How does a binder cover a bulky tryptophan while also satisfying the polar groups beside it? That was the problem posed by this site on the Mth938 domain-containing protein, where an indole ring shares the surface with histidine, threonine and the cysteine that ends the chain.

Target sequence: MTSPEIASLSWGQMKVKGSNTTYKDCKVWPGGSRTWDWRETGTEHSPGVQPADVKEVVEKGVQTLVIGRGMSEALKVPSSTVEYLKKHGIDVRVLQTEQAVKEYNALVAQGVRVGGVFHSTC

Starting nanobody: EVQLVESGGGLVQPGGSLTLSCAASGFTSRIYEMAWYRQAPGKKRELVAGISTDEYTFYMDSVKGRFTISRDNAKNSVYLQMNSLRAEDTAVYYCAAAESDSSDANIYWGQGTLVTVSS

Co-folded model of the target and the binder:
């Protein structure tokens, strides 16, 4: 299965090709996407993205995982999450969300098995 | 219910300044993020600036250095200070808000306030 392209991004709204859902916070992986619901893991902007937030995407078998940390980069990504991804052999890219979407879509176009978690507000 | 009320729009000469205000009410959580959008006649609505609960800010390139977004959480209000105004800044300006921990892509919108930059 291939990684779906992110079709659009604006503040608070993301669309993924093949999904009818408009996302504020989004997980994507080869073959799918769903809402990234911070209540499932107890995530907050600080201390930020937890290993539990990326575990589902990791388990889909990705080479690269892109993290979009918000338009104003308000979402923290602690070193424990980055080290979790590295331990699993995953190339991690942590970026402001506009740049994260551009990077993700570039990797999709290259045929990389790329996944991501994206925060589309601040 | 969530309500966003903009004010402060008006007619101003090029190079002038205006302050827009957005008063927010009705959020079930006090954790929310705010943004300003604008829409000029015949154009798509575009993001201008945004601010997180912790005051992390974002600006579109054409307004950086001229516009400043700020918030006063005690008054549940967000402001857009617009300096060095240009004709291309003429638009209806909309306040937008999103709850930080909602799983929904709900964006709440104000009614808009008109800014006209004309000599």
């Amino acid at each position: 299965m291939t990684s779906p392209e992110i079709a659009s991004l604006s503040w608070g709204q993301m669309k993924v090709k093949g999904s009818n859902t408009t996302y504020k916070d989004c997980k994507v992986w080869p073959g799918g996407s769903r809402t990234w619901d911070w209540r499932e893991t107890g995530t907050e902007h600080s201390p930020g993205v937890q290993p539990a937030d990326v575990k589902e995407v990791v388990e889909k078998g990705v080479q690269t995982l892109v993290i979009g940390r918000g338009m104003s980069e308000a979402l923290k990504v602690p070193s424990s999450t980055v080290e979790y991804l590295k331990k699993h052999g995953i190339d991690v890219r942590v970026l402001q969300t506009e740049q994260a979407v551009k990077e993700y879509n570039a990797l999709v176009a290259q045929g990389v098995r790329v996944g991501g978690v994206f925060h589309s507000t601040c | 219910e969530v309500q966003l009320v903009e004010s402060g729009g008006g007619l101003v000469q090029p190079g002038g300044s205006l302050t827009l205000s957005c008063a927010a009410s009705g959020f079930t959580s006090r954790i929310y993020e705010m943004a300003w959008y604008r829409q000029a006649p015949g154009k798509k609505r575009e993001l201008v600036a945004g601010i997180s609960t912790d005051e992390y800010t974002f600006y579109m390139d054409s307004v950086k250095g001229r516009f400043t977004i700020s918030r006063d959480n005690a008054k549940n209000s967000v402001y857009l200070q617009m300096n060095s105004l240009r004709a291309e800044d003429t638009a209806v300006y909309y306040c937008a808000a999103a709850e930080s921990d909602s799983s929904d892509a709900n964006i709440y919108w104000g009614q808009g306030t008109l800014v006209t930059v004309s000599s």

Every structure and outcome here was computed, and none came from an assay. Residues are numbered sequentially along each chain, not by an antibody scheme. All edits were to the nanobody, and each mutant was built from and compared with the parent, the best design up to that point.

The first mutant combined Glu33→Asn in CDR1, Gly50→Ala in CDR2 and Asp101→Gly in CDR3. Glu33 had rested against the target's Trp11, Thr121 and Cys122, hydrogen-bonding to His45, Thr121 and the Cys122 backbone. Gly50 and Asp101 had only grazed target Cys122 and Arg39, respectively. Together, the edits appeared to impair predicted binding severely. No reliable pose emerged, and the blame could not be divided.

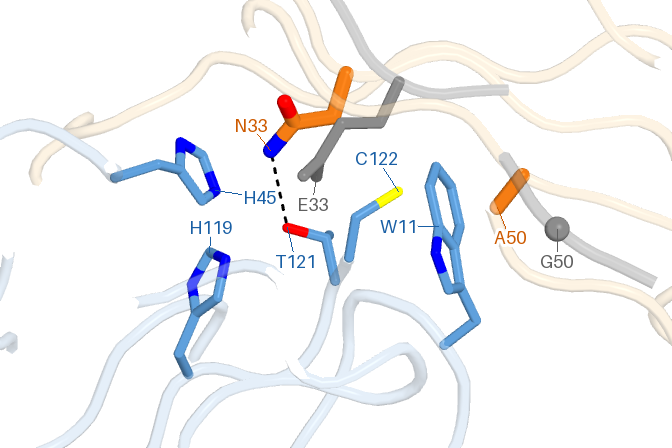
Glu33→Asn and Gly50→Ala near target Trp11, His45, Thr121 and Cys122, with old side chains gray, new ones orange and target residues blue. In every panel, a dashed line is a polar contact in that particular model; the text goes by what most predictions agree on, which may be fewer bonds.

Glu33→Ile changed only that hydrogen-bonding glutamate. When it was introduced into the parent, modelled binding was greatly weakened. The complex could not be placed with confidence, plausibly because a hydrocarbon side chain cannot replace a carboxylate's hydrogen bonds.

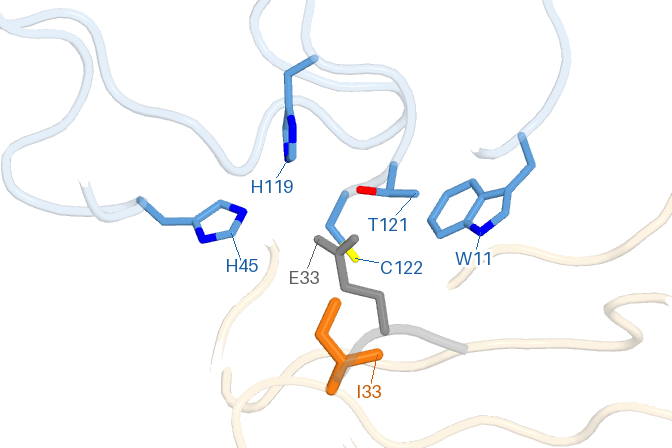
Glu33→Ile beside target Trp11, His45 and Thr121.

Glu33→Trp put a large aromatic in the same spot beside target Trp11. The swap was predicted to leave a far weaker binder. Again there was no trustworthy pose, suggesting that extra surface was no substitute for the acid.

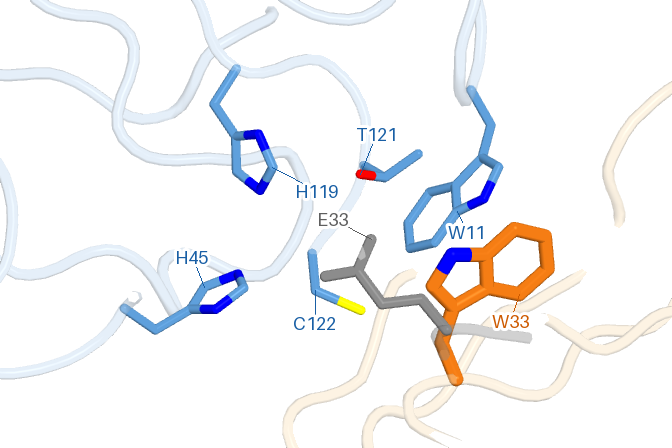
Glu33→Trp with target Trp11, His119 and Cys122.

Next came Ile51→Val and Tyr56→Asp in CDR2, with Ser103→Asp in CDR3. Ile51 had brushed target Cys122, and Ser103 had leaned on target Asp37. Tyr56 had covered the target's Ala74 and hydrogen-bonded to Lys76 and, through its backbone, Ser72. This mutant was expected to bind less tightly than the parent. Its pose was uncertain, though repulsion between the new Asp103 and target Asp37 may have contributed.

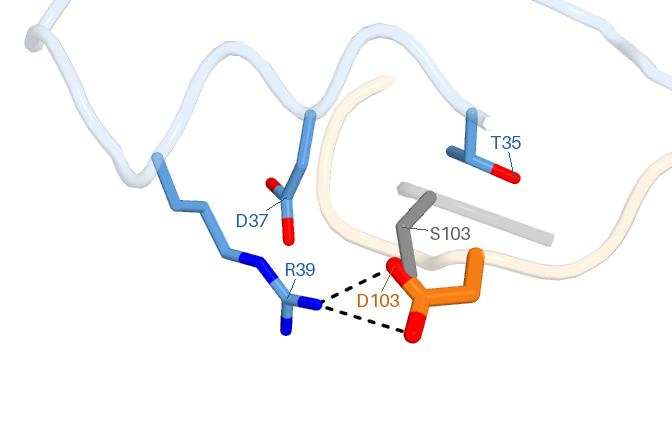
Ser103→Asp near target Thr35, Asp37 and Arg39.

Phe58→Val shrank a CDR2 side chain that lay against target Met71 and Ser72. The edit appeared to impair computed binding. Valine reached both residues, and binder Glu33 gained a hydrogen bond to target His119, but the Tyr56 backbone lost its bond to target Ser72. The larger ring probably helped seat this loop.

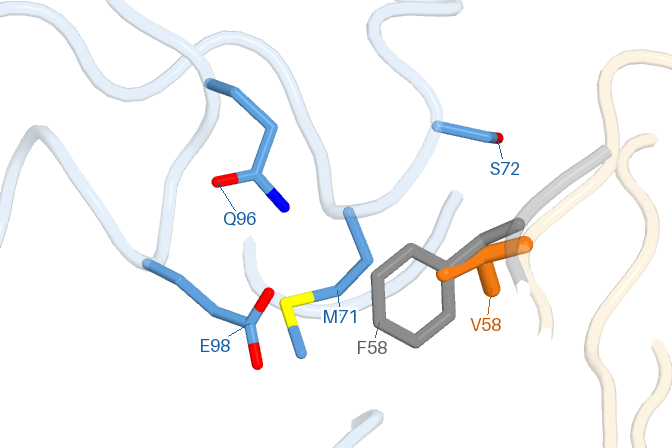
Phe58→Val beside target Met71 and Ser72.

Thr57→Ala in CDR2 came with Asp101→Tyr and Asn106→Glu in CDR3. Thr57 had skimmed target Ser72, Asp101 had skimmed target Arg39, and Asn106 had no lasting partner. With these edits in the parent, predicted binding improved, and the mutant became the new parent. The contacts did not explain why: the new residues stayed just as peripheral, while binder Tyr37 and Tyr56 lost their respective hydrogen bonds to the target's Trp11 backbone and Lys76.

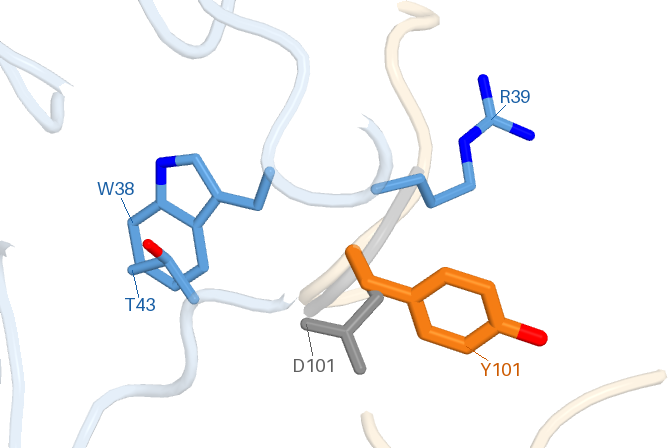
Asp101→Tyr near target Trp38, Arg39 and Thr43.

Ala35→Val in CDR1 was then combined with Phe58→Asp and Tyr101→Trp. Ala35 had touched target Trp11, Phe58 had spanned target Trp11, Met71, Ser72 and Cys122, and Tyr101 had hardly reached target Arg39. Swapping them in left a weaker predicted binder. Val35 still met Trp11, and Trp101 engaged the target's Arg39, Glu44 and Thr43 backbone, but Asp58 kept only Ser72. Binder Leu47, Ser52 and Tyr56 also lost contacts, so looser packing around CDR2 may have outweighed the gains.

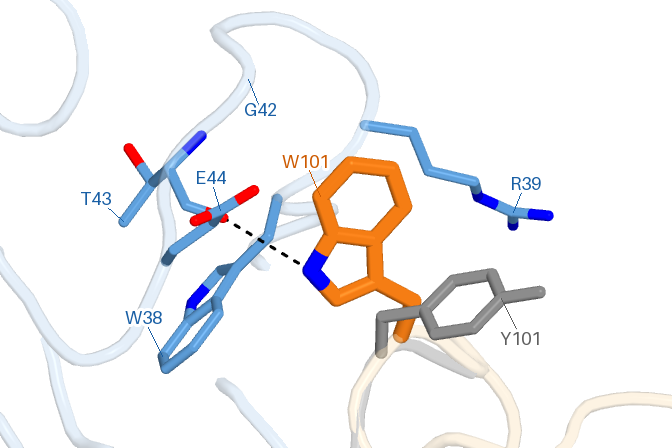
Tyr101→Trp with target Arg39, Thr43 and Glu44.

Another mutant carried Ala57→Leu with Ser100→Tyr and Ala105→Leu in CDR3. Ala57 had grazed target Ser72, and the Ser100 backbone had hydrogen-bonded to target Lys24. Ala105 had nestled against target Thr22, Tyr23 and Lys24, its backbone bonded to Gln13. The mutant was expected to bind far less tightly than the parent. No dependable pose was found, and crowding at position 105 was one possible cause.

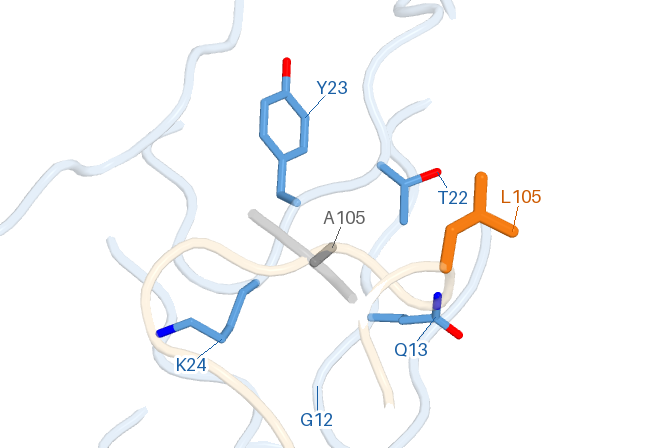
Ala105→Leu, laid onto the parent's pose, beside target Thr22, Tyr23 and Lys24.

Glu33→Phe, Ala98→Met and Ser100→Trp replaced the acid facing target His45 and Thr121, a CDR3 alanine on target Trp11, and the serine beside target Lys24. The set appeared to impair modelled binding sharply. It gave no convincing pose. Losing Glu33 might have sufficed, judging by the earlier mutants, but the added CDR3 bulk could also have mattered.

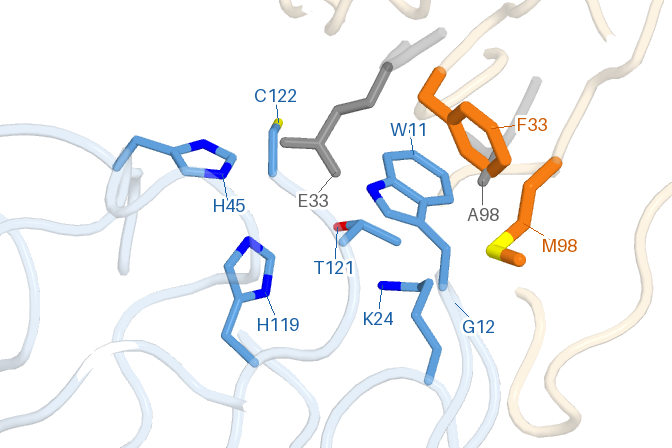
Glu33→Phe and Ala98→Met around target Trp11, Lys24 and Thr121.

Tyr56→Glu removed the ring from a residue that contacted target Ala74 and bonded through its backbone to target Ser72. When it entered the parent, predicted binding was weakened. Glutamate preserved both interactions, and binder Tyr37 regained its bond to the target's Trp11 backbone, so the contacts offered no clear explanation.

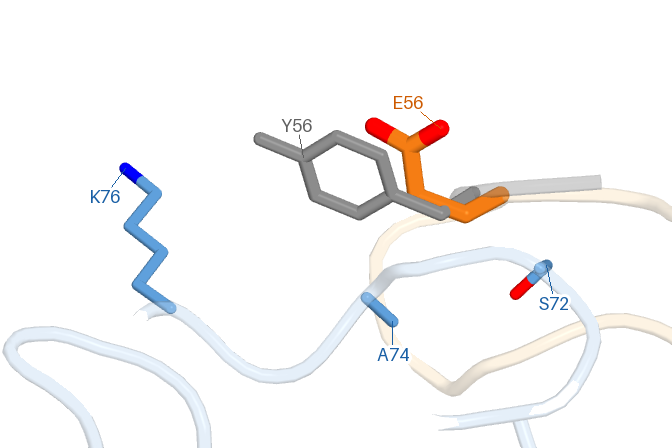
Tyr56→Glu near target Ser72, Ala74 and Lys76.

Glu33→Asp shortened the acid lying among target Trp11, His45, Thr121 and Cys122 by one methylene. This swap was predicted to make a far stronger binder, and it was carried forward. Asp33 kept the hydrogen bonds to Thr121 and the Cys122 backbone while releasing Trp11 and His45. That histidine instead bonded to binder Asp54 and touched binder Tyr101, and Tyr56 recovered its bond to target Lys76. The shorter carboxylate seemingly let the neighbouring loops settle better.

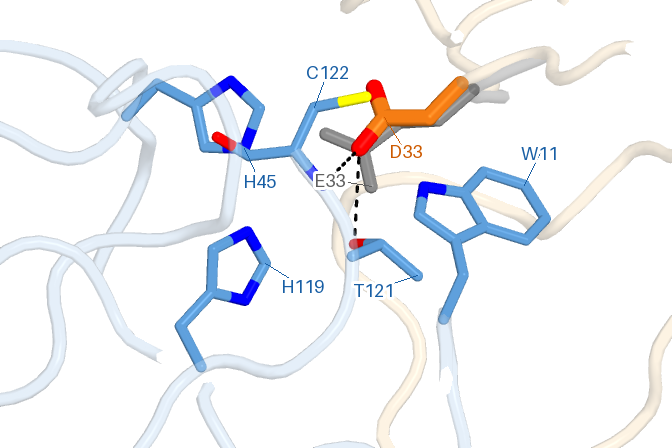
Glu33→Asp among target Trp11, His45, Thr121 and Cys122.

Ala98→Val enlarged a small side chain resting on target Trp11. The mutant was expected to bind about as well as the parent, which stayed in place. Val98 touched target Trp11 and Thr121, and binder Tyr37 also met Trp11, but Asp33 lost its bond to Thr121. The gain and loss may have cancelled.

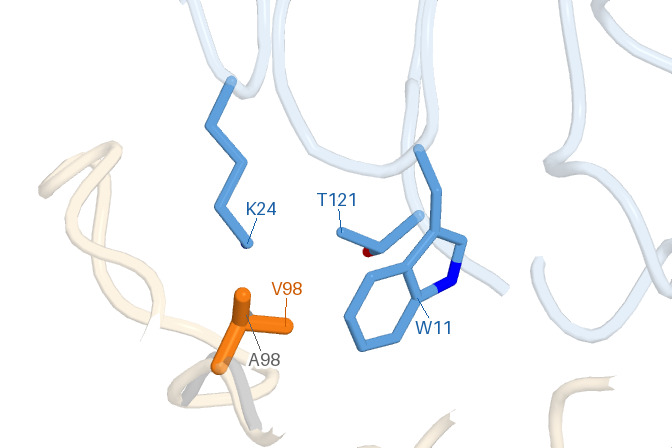
Ala98→Val beside target Trp11, Lys24 and Thr121.

Tyr56→Asp, Ala98→Met and Ser103→Arg came together. Tyr56 had engaged target Ser72, Ala74 and Lys76, while Ala98 had met target Trp11 and Ser103 target Asp37. The combination appeared to impair computed binding. Arg103 formed a salt bridge with Asp37 but sat near the target's like-charged Arg39, and Met98 extended to target Gly12 and Lys24. Meanwhile, Asp56 lacked the Lys76 bond and Asp33 lost its bond to the target's Cys122 backbone. These costs perhaps exceeded the benefits.

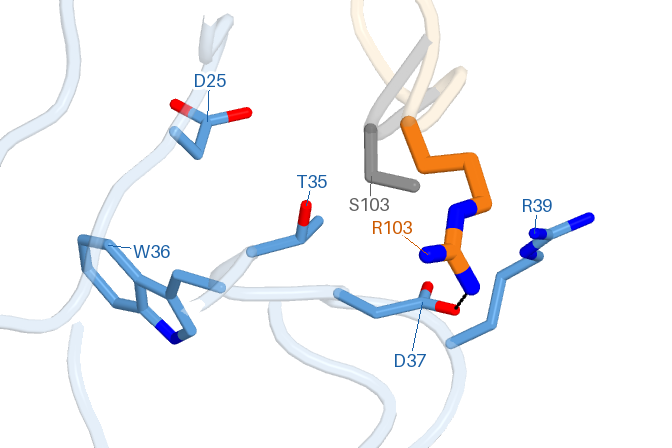
Ser103→Arg with target Thr35, Asp37 and Arg39.

Asp54→Glu in CDR2 was joined by Ser100→Ile and Ser103→Ala, at positions that had contacted target His45, Lys24 and Asp37, respectively. When they were introduced, modelled binding improved, giving a new parent. Each position kept its partner, and Ile100 added packing against target Trp38 and His45, although binder Tyr101 left His45. The added nonpolar contact was a plausible source of the gain, but no mutant isolated it.

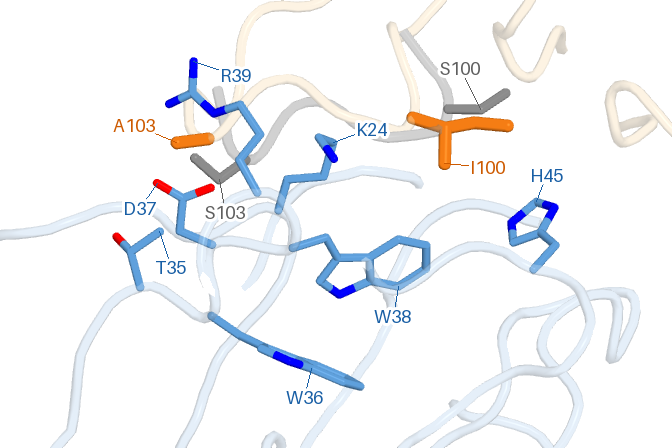
Ser100→Ile and Ser103→Ala near target Lys24, Asp37, Trp38 and His45.

The next set was Asp33→Ile, Ala57→Ser and Ala103→Asp. Asp33 had hydrogen-bonded to target Thr121 and Cys122, Ala57 had brushed target Ser72, and Ala103 had rested on target Asp37. Swapping these in left a much weaker predicted binder. The pose shifted: Ile33 touched target Trp11 and Thr121 without hydrogen bonds, Ser57 took over from Tyr56 in bonding to Ser72, and Asp103 left Asp37. Losing one acid and adding another near Asp37 could both have hurt.

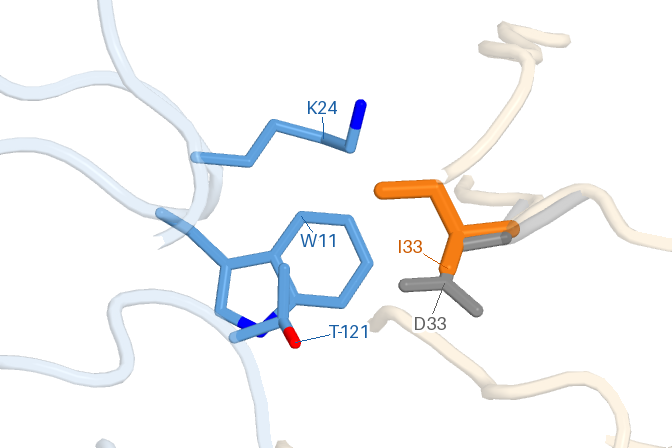
Asp33→Ile, with the parent laid onto the new pose, near target Trp11, Lys24 and Thr121.

Ala105→Pro altered the residue tucked against target Thr22, Tyr23 and Lys24. This mutant was expected to bind about as tightly as the parent and was not kept. Proline retained Thr22 and Lys24 but not Tyr23, suggesting that a compact ring was tolerable here.

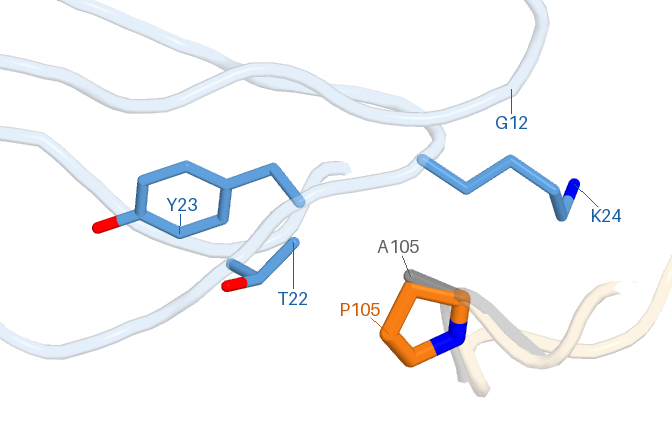
Ala105→Pro beside target Thr22, Tyr23 and Lys24.

Ala35→Phe added a ring to the methyl group touching target Trp11. The edit appeared to impair predicted binding drastically. No credible pose remained, most likely because phenylalanine needed space that the target's indole occupied.

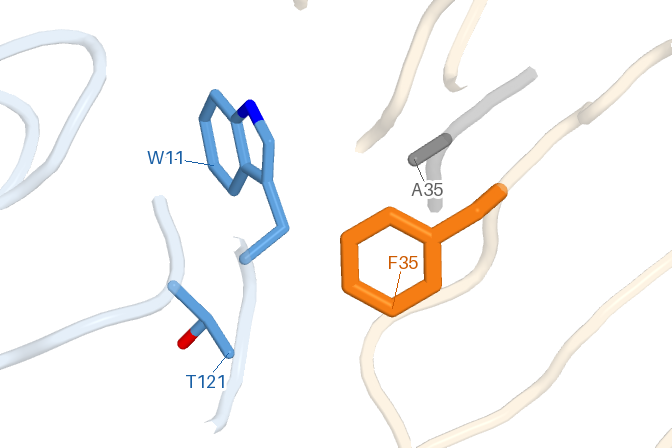
Ala35→Phe next to target Trp11 and Thr121.

Asp33→Ser was combined with Ser52→Asn and Phe58→Tyr in CDR2. All three original residues had touched target Cys122, with Asp33 also bonding to target Thr121 and Phe58 covering target Trp11, Met71 and Ser72. Once they were introduced, computed binding was greatly weakened. The pose was unresolved. The result fitted a need for acid at position 33, though the other edits could not be cleared.

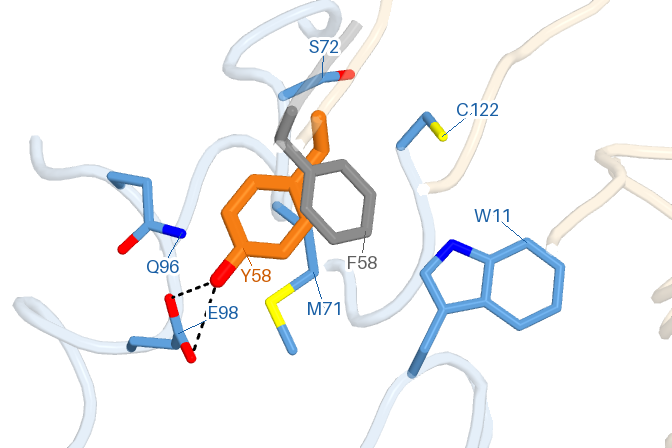
Phe58→Tyr among target Trp11, Met71, Ser72 and Cys122.

The best design overall carried Glu33→Asp, Asp54→Glu, Thr57→Ala, Ser100→Ile, Asp101→Tyr, Ser103→Ala and Asn106→Glu. It was predicted to bind far better than the starting nanobody, with a confidently modelled interface.

Final sequence: EVQLVESGGGLVQPGGSLTLSCAASGFTSRIYDMAWYRQAPGKKRELVAGISTEEYAFYMDSVKGRFTISRDNAKNSVYLQMNSLRAEDTAVYYCAAAEIYSADAEIYWGQGTLVTVSS

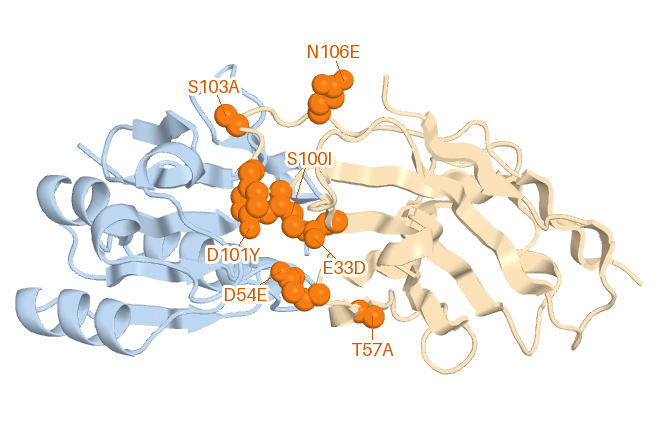
The final complex, with the target pale blue, the binder pale orange and side chains that differ from the start as orange spheres.

Above all, the predictions favored a short acid at binder position 33, hydrogen-bonded to the target's Thr121 and Cys122 backbone. Aspartate beat glutamate, and every mutant without an acid there fared far worse. Around target Trp11, they favored a pocket lined by binder Ala35, Tyr37, Leu47, Phe58, Ala98 and Ile107, with position 35 kept small and valine tolerated at 98. The aromatic Tyr56 and Phe58 suited the target's stretch from Met71 to Ala74.

With less certainty, because the edits mostly came in groups, the models favored an acid at binder position 54 facing target His45, a hydrophobe at 100 against target Trp38, and compact residues at 103 and 105. The things to avoid were removing the carboxylate at 33, crowding target Trp11, stripping the CDR2 rings, and probably placing either charge at 103, where the target presents Asp37 and Arg39 close together.